Engineer: The target is a Fur family transcriptional regulator from Alicyclobacillus: MIGREQVARQLKEAGYKFTGPRRLVIDVFFRHPEGGLAAKDVLAEVQRECSHVSPDTVYRTIALLEQLGVVEPLDFSDEARKYRLACGMEHHHHLVCLRCGAVMPLPYCPLAEVERGVQDFSIVDHRFELYGYCKACQQAR

The starting binder is this nanobody, numbered sequentially along its chain: QVQLQESGGGLVQAGGSLRLSCAASGSIIKNFPAGWYRQAPGKQREFVAISATRSTEYAGSVKGRFTISRDNAKNTVYLQMNSLEPEDTAVYYCNVLVADDDYWGQGTQVTVSA

Here is the predicted structure of the unmutated complex.
């Protein structure tokens, strides 16, 4: 899982300051490591701590964090886009329950196997999501 | 030096559509968040839309009517504006955030007549 120190370093290396509002946004993601946060949910949590932070500030911060690979979007729904904290290569992968909407990390990363077969190509992004039913929803039928 | 050039503004009747373009120097669109803002006379500049690598976010007032997109090969970001209303009348600005510096184009006027 990506750590707060790594996030701060990635921001600095890309030329961005680790500002108070950016820290608040990042803290929301660390409080929700399982993900599933829409931008408005992040905004609401940030505003509970600091009520004058604008939606623009939050949305630009999320966009910045995605561009840097600190957070990633979840594209399983046609509703509001949701985000989670990226945990490097180890946590790009999700099991999504179609009944209850639970999002769980896949316990291993298939990218390592794929990379062994890839030559002369620089992989910059991937998605690996499996859709099905969690144990609770299977037992409920 | 980052340079941004907007185009595609103009006069359109309510219910109509326009597509704004923002051409950027270098590989700016590929590497940094890019977005659109607008400023109506006598008002503060307000957020319209922003695009990152894979995601987009919109102001509530335009969601469902406006679509931001990017073409990394052309180093260009677009704003497709549908179902335009007189309240959308403003100067529209392209914005890119590069290492805590906001870069702005000169703006393009969009006027929506009743």
């Amino acid at each position: 899982m990506i750590g707060r120190e790594q996030v701060a370093r990635q921001l600095k290396e890309a030329g961005y300051k680790f500002t108070g509002p950016r820290r608040l946004v990042i803290d929301v993601f660390f409080r929700h490591p399982e993900g599933g946060l829409a931008a408005k949910d992040v905004l609401a949590e940030v505003q509970r701590e600091c009520s004058h932070v604008s939606p623009d500030t939050v949305y630009r911060t999320i966009a910045l964090l995605e561009q840097l690979g600190v957070v990633e979007p979840l594209d399983f729904s046609d509703e509001a886009r949701k985000y989670r904290l990226a945990c490097g290569m180890e946590h790009h992968h999700h099991l999504v329950c179609l009944r209850c909407g639970a999002v769980m990390p896949l316990p291993y990363c298939p990218l390592a196997e794929v990379e062994r077969g890839v030559q002369d190509f620089s992989i910059v992004d991937h998605r690996f999501e499996l859709y099905g039913y969690c144990k609770a929803c299977q037992q409920a039928r | 030096q980052v340079q941004l050039q907007e185009s595609g503004g103009g006069l359109v009747q309510a219910g109509g559509s326009l597509r704004l373009s923002c051409a950027a120097s270098g590989s700016i669109i590929k590497n940094f968040p890019a977005g659109w803002y607008r400023q109506a006379p006598g008002k503060q500049r307000e957020f319209v839309a922003i695009s990152a690598t894979r995601s987009t976010e919109y102001a509530g007032s335009v969601k469902g009517r406006f679509t931001i997109s990017r073409d990394n090969a052309k180093n260009t970001v677009y704003l497709q504006m549908n179902s335009l209303e007189p309240e959308d009348t403003a100067v529209y600005y392209c914005n890119v955030l590069v290492a805590d510096d906001d870069y702005w184009g000169q703006g393009t006027q969009v006027t929506v007549s009743a």

Analyst: Every structure and binding outcome here is a computed prediction, not an assay measurement.

Engineer: The binder's Phe32 grazes target Tyr16 and Gln67, while its Asp101 has no lasting contact. Would changing Phe32 to Tyr and Asp101 to Glu hurt binding?

Analyst: No, it's predicted to help, and both changes are kept. Tyr32 grazes the same residues and Glu101 still has no regular partner, so the contacts don't explain the gain.

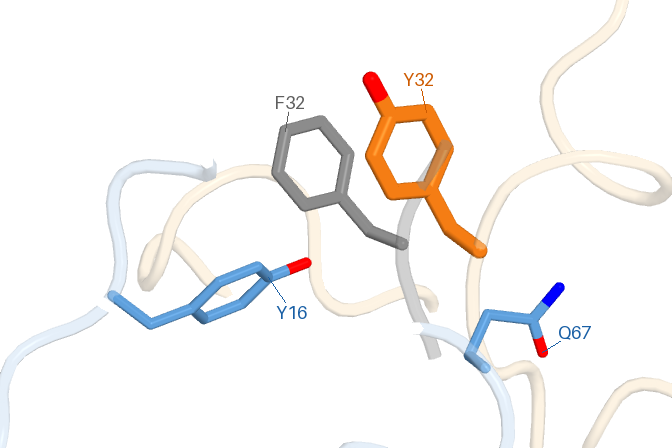
Binder Phe32 to Tyr, with the old side chain gray, the new one orange, and target Tyr16 and Gln67 blue. The close-ups each come from a single predicted structure, whose polar contacts are dashed; a bond that most other predictions lack is treated as absent in the text.

Engineer: Are Arg54 to Gln and Asp100 to Trp neutral together? Binder Arg54 has a backbone hydrogen bond to target Glu66, rests on Pro73 and pairs with Asp75. Binder Asp100 lies against target Tyr16 and Lys17, bonds to the Lys17 backbone and forms a salt bridge with Arg22.

Analyst: No, they're predicted to be very detrimental. The model finds no reliable placement for this design. Each change removes a salt bridge, so either could be responsible.

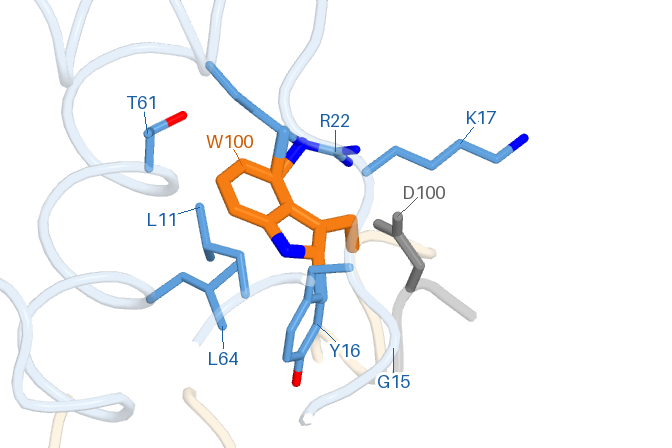
Binder Asp100 to Trp, with target residues including Tyr16, Lys17 and Arg22.

Engineer: Binder Asn31 brushes target Gln67, and binder Asp102 forms a salt bridge with target Arg60. Assume Asn31 to Gln and Asp102 to Gly are introduced. Is binding predicted to drop?

Analyst: Yes, steeply, and the pose becomes uncertain. Glycine cannot pair with arginine and may loosen the CDR3 loop, though the change at 31 could also contribute.

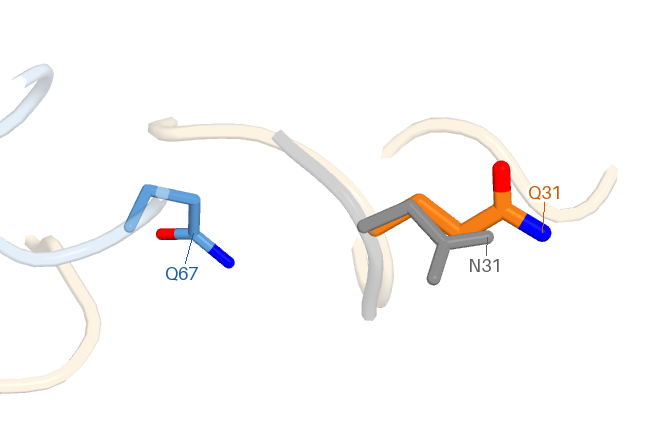
Binder Asn31 to Gln, laid onto the earlier design's pose beside target Gln67.

Engineer: What would you anticipate from Thr53 to Ser with Ala99 to Leu? Binder Thr53 hydrogen-bonds to target Gln67 through backbone and side chain. Binder Ala99 sits against target Gly15, with a backbone bond to Tyr16.

Analyst: A decline in predicted binding. Ser53 keeps the backbone bond, but its side chain switches to target Glu66. Leu99 leans on target Tyr16 and gives up alanine's contacts. Binder Leu97 also loses its packing and backbone bond with Tyr16, and binder Tyr37 its hydrogen bond to target Arg60. The larger leucine may displace the loop, but its effect isn't isolated.

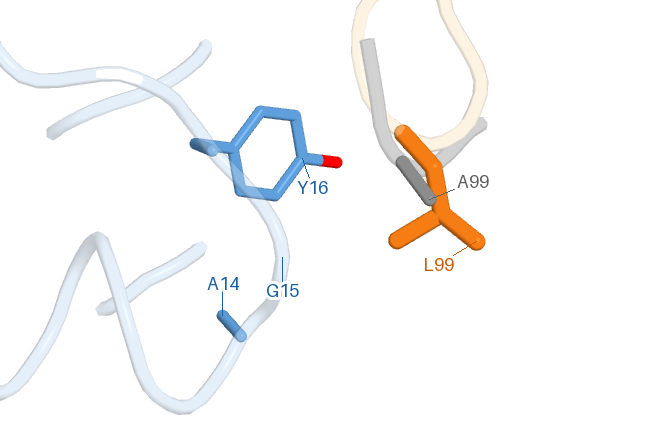
Binder Ala99 to Leu, with target Ala14, Gly15 and Tyr16.

Engineer: Would a design with Tyr58 to Arg and Asp100 to Ser be preferred over the best design so far? Binder Tyr58 only skims target Tyr59, while Asp100 holds target Tyr16, Lys17 and Arg22.

Analyst: No, the best design so far is predicted to bind far better, and this one has no dependable pose. Small serine and bulky tryptophan both remove the charge facing Arg22, a plausible shared cause, although neither is tried alone.

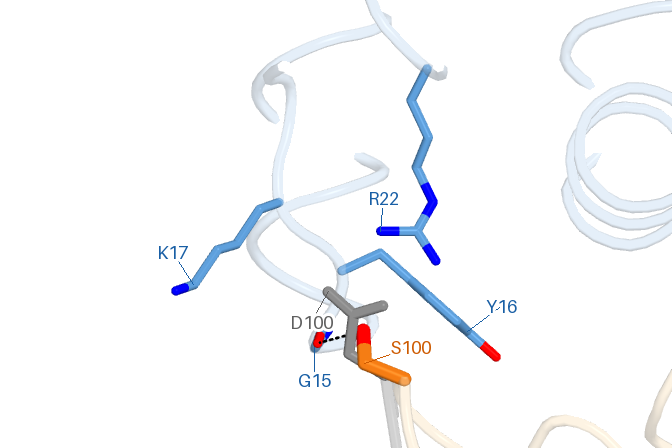
Binder Asp100 to Ser, with target Gly15, Tyr16, Lys17 and Arg22.

Engineer: Binder Pro33, in CDR1, rests on Ala63 and Gln67 of a target helix. Would Pro33 to Val hurt how the binder sticks?

Analyst: Yes, it's predicted to hurt. Val33 still meets Ala63 and makes a backbone bond to Gln67, but binder Lys30 loses its own to that residue. Binder Tyr37 loses its bond to target Arg60, and binder Ile50 shifts from target Ala63 to Tyr59. In this setting, replacing the rigid proline may alter how the binder sits.

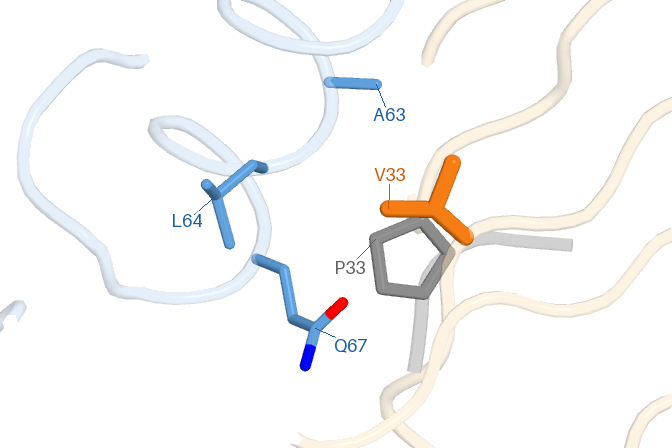
Binder Pro33 to Val, with target Ala63, Leu64 and Gln67.

Engineer: Is Ser55 to Ile with Asp102 to Gly neutral for binding? Binder Ser55 hydrogen-bonds to target Glu66 and Tyr83 and nestles against Arg81 and Tyr83. Binder Asp102 pairs with target Arg60.

Analyst: No, the prediction is much worse, with no trustworthy pose. Isoleucine puts greasy bulk where a small hydroxyl made hydrogen bonds, and glycine again removes the salt bridge. Either might explain it.

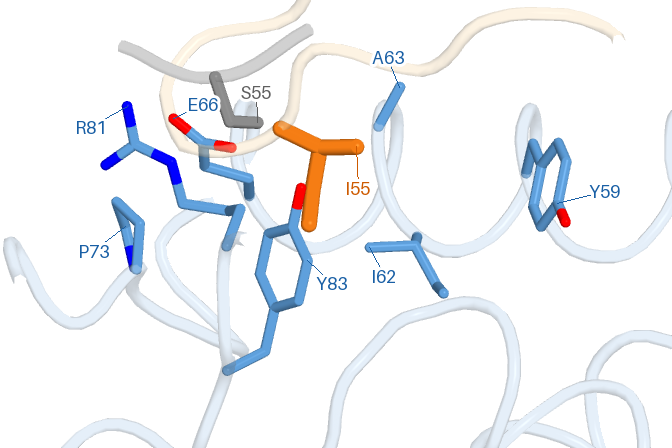
Binder Ser55 to Ile, laid onto the earlier design's pose, with target residues including Glu66, Arg81 and Tyr83.

Engineer: Suppose we change Tyr32 to His and Asp100 to Tyr. Binder Tyr32 lightly touches target Tyr16 and Gln67, and Asp100 engages target Tyr16, Lys17 and Arg22. Does predicted binding fall?

Analyst: Yes, sharply, and the binder can't be placed with confidence. Tyrosine also lacks the charge to pair with Arg22. That strengthens the case for aspartate, though His32 may share the blame.

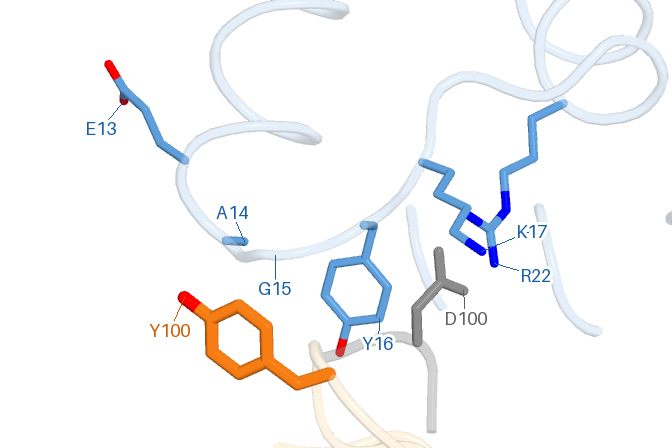
Binder Asp100 to Tyr, laid onto the earlier design's pose, with target residues including Tyr16, Lys17 and Arg22.

Engineer: Binder Asn95 just reaches target Arg60, the partner of binder Asp102. What would you expect from Asn95 to Asp with Asp102 to Gln?

Analyst: A large predicted decline, without a settled pose. Glutamine is polar but uncharged, and the new acid at 95 apparently doesn't substitute for the one lost at 102. It might also do harm itself.

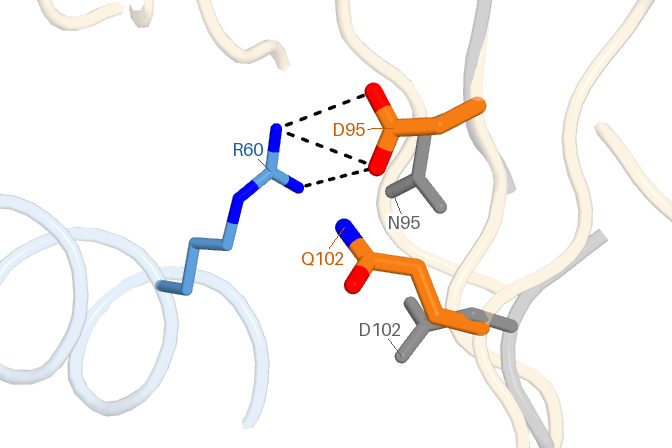
Binder Asp102 to Gln and Asn95 to Asp, with target Arg60.

Engineer: Would Asn31 to His with Thr53 to His beat the best design so far? Both binder residues meet target Gln67, Asn31 faintly and Thr53 through hydrogen bonds.

Analyst: No, it's predicted to bind less well. His31 remains peripheral, and His53 keeps only the backbone bond to Gln67. Serine at 53 also loses the side-chain bond to Gln67, suggesting that it matters, though both designs carry another change.

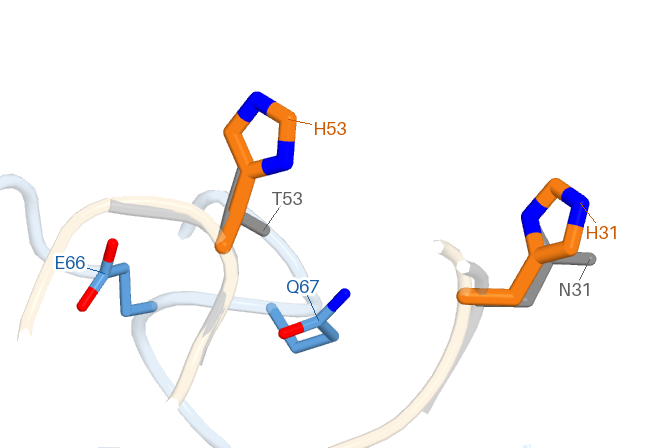
Binder Thr53 to His and Asn31 to His, with target Glu66 and Gln67.

Engineer: Binder Ile50 lies against target Arg60 and Ala63. Binder Glu57 contacts target Ala39, Tyr59 and Tyr83, hydrogen-bonding to Tyr83. Would Ile50 to Thr and Glu57 to Arg hurt?

Analyst: Yes, they're predicted to hurt badly, leaving the pose in doubt. Threonine offers less nonpolar surface, while arginine reverses a charge and replaces a hydrogen-bond acceptor. Both are plausible causes.

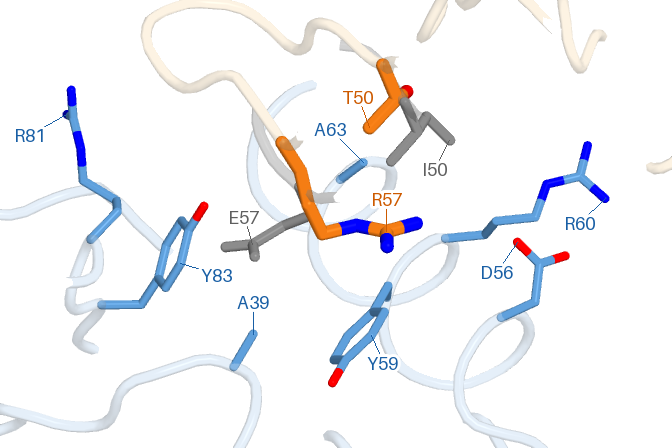
Binder Glu57 to Arg and Ile50 to Thr, with target residues including Tyr59, Arg60 and Tyr83.

Engineer: Binder Ala52 is tucked against target Ala63 and Glu66. Is Ala52 to Arg a neutral change?

Analyst: No, it's strongly detrimental in the prediction, and no convincing pose emerges. Arginine could in principle pair with Glu66, but there is probably too little room for it so close to the helix.

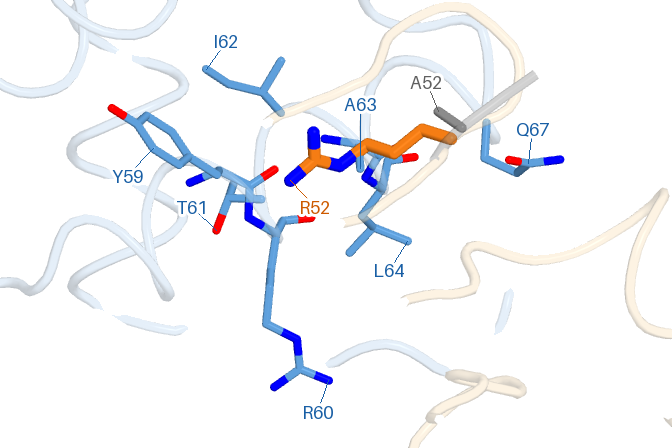
Binder Ala52 to Arg, laid onto the earlier design's pose, with target residues including Tyr59, Ala63 and Gln67.

Engineer: Binder Thr56, in CDR2, makes only glancing contact with target Tyr83. Assume Thr56 to Ala is introduced. Is binding predicted to drop?

Analyst: No, it's predicted to rise, and the change is carried forward. Ala56 still only grazes Tyr83, but binder Ile50 gains packing against target Tyr59. The smaller side chain may let the loop settle more comfortably.

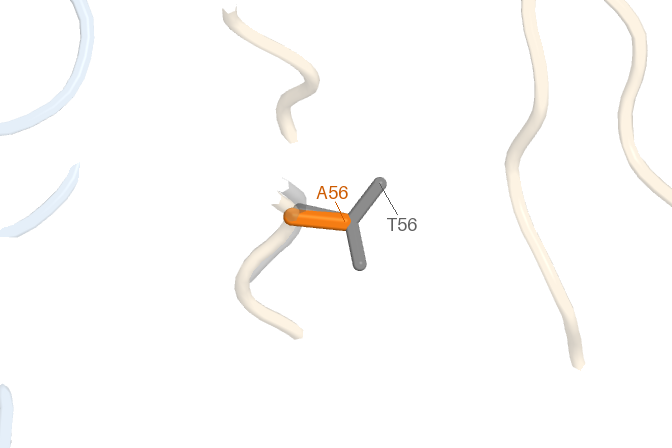
Binder Thr56 to Ala, with no target residue close enough to draw.

Engineer: Binder Pro33 now contacts target Ala63, Leu64 and Gln67, while binder Ala34 has no consistent contact. What would you anticipate from Pro33 to Val with Ala34 to Val?

Analyst: A predicted improvement, making this the best design so far. Val33 rests on Ala63 and Leu64, Val34 has no regular target partner, and binder Ile50 loses contact with Ala63. Those contacts don't explain the gain. Since Val33 alone was unfavorable, context seems to matter: Val34 may support the loop from within, but Ala56 is also present now.

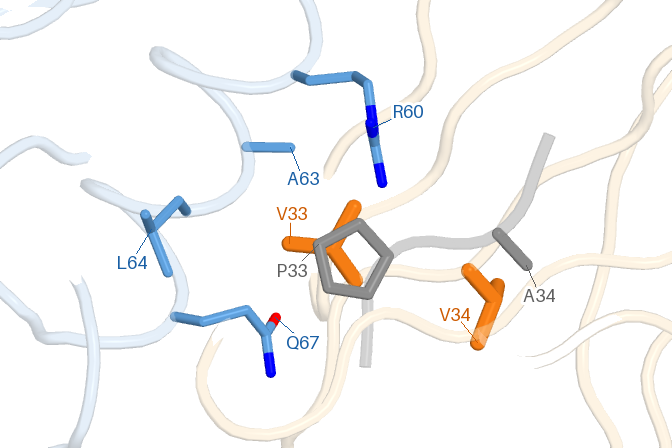
Binder Pro33 to Val and Ala34 to Val, with target Arg60, Ala63, Leu64 and Gln67.

Engineer: Would Ser55 to Pro with Ala99 to Lys be preferred over that design? Binder Ser55 bonds to target Glu66 and Tyr83 and also touches Pro73 and Arg81. Binder Ala99 meets target Gly15 and Tyr16.

Analyst: No, its predicted binding is far worse. Lys99 preserves alanine's contacts, but Pro55 has just a backbone bond to Arg81. Binder Thr53 loses its side-chain bond to target Gln67, and binder Arg54 loses its backbone bond to Glu66 and sits near the like-charged Arg81. Proline, lacking both a hydroxyl and a backbone NH, is the likelier cause, though it isn't tried alone.

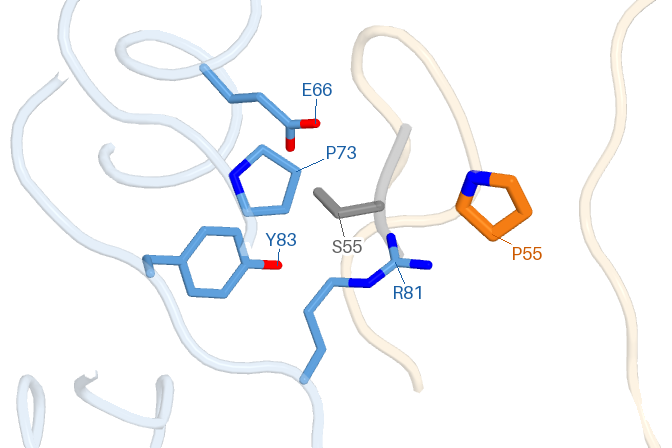
Binder Ser55 to Pro, with target Glu66, Pro73, Arg81 and Tyr83.

Engineer: Binder Ile28, in CDR1, has no persistent contact with the target. Would Ile28 to Asp hurt?

Analyst: No, the prediction shows no real effect, and the change isn't kept. Asp28 doesn't engage the target either, which probably explains why its charge is tolerated.

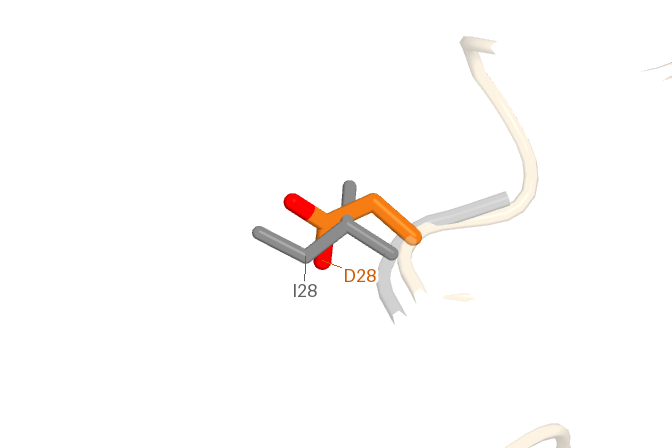
Binder Ile28 to Asp, with no target residue near enough to show.

Engineer: Which design is best overall?

Analyst: The one combining Phe32 to Tyr, Pro33 to Val, Ala34 to Val, Thr56 to Ala and Asp101 to Glu. It is predicted to bind far better than the start, with a confidently modelled interface: QVQLQESGGGLVQAGGSLRLSCAASGSIIKNYVVGWYRQAPGKQREFVAISATRSAEYAGSVKGRFTISRDNAKNTVYLQMNSLEPEDTAVYYCNVLVADEDYWGQGTQVTVSA

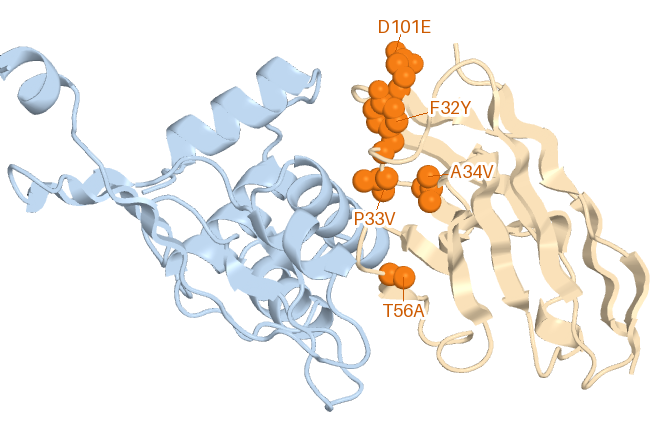
The final complex, with the target pale blue, the binder pale orange and side chains that differ from the start as orange spheres.

Engineer: So what does this target want from a binder?

Analyst: The predictions favor aspartates at binder positions 100 and 102, facing target Arg22 and Arg60, with binder Leu97 and Ala99 making backbone bonds to target Tyr16. In CDR2, they favor a small Ala52 against the helix, and hydrogen-bonding Thr53, Ser55 and Glu57 for target Gln67, Glu66 and Tyr83. Nonpolar binder residues at 33 and 50 cover the helix between target Tyr59 and Leu64. The binder's framework Tyr37 and Phe47 meet target Asp56 and nearby residues, though neither is varied.

They argue against removing those aspartates, crowding position 52, putting isoleucine or proline at 55, or reversing the charge at 57, although of these only the change at 52 is tried alone. The predicted gains come mostly from modest changes beside the main contacts, with the salt bridges to Arg22 and Arg60 and the CDR2 hydrogen bonds left in place.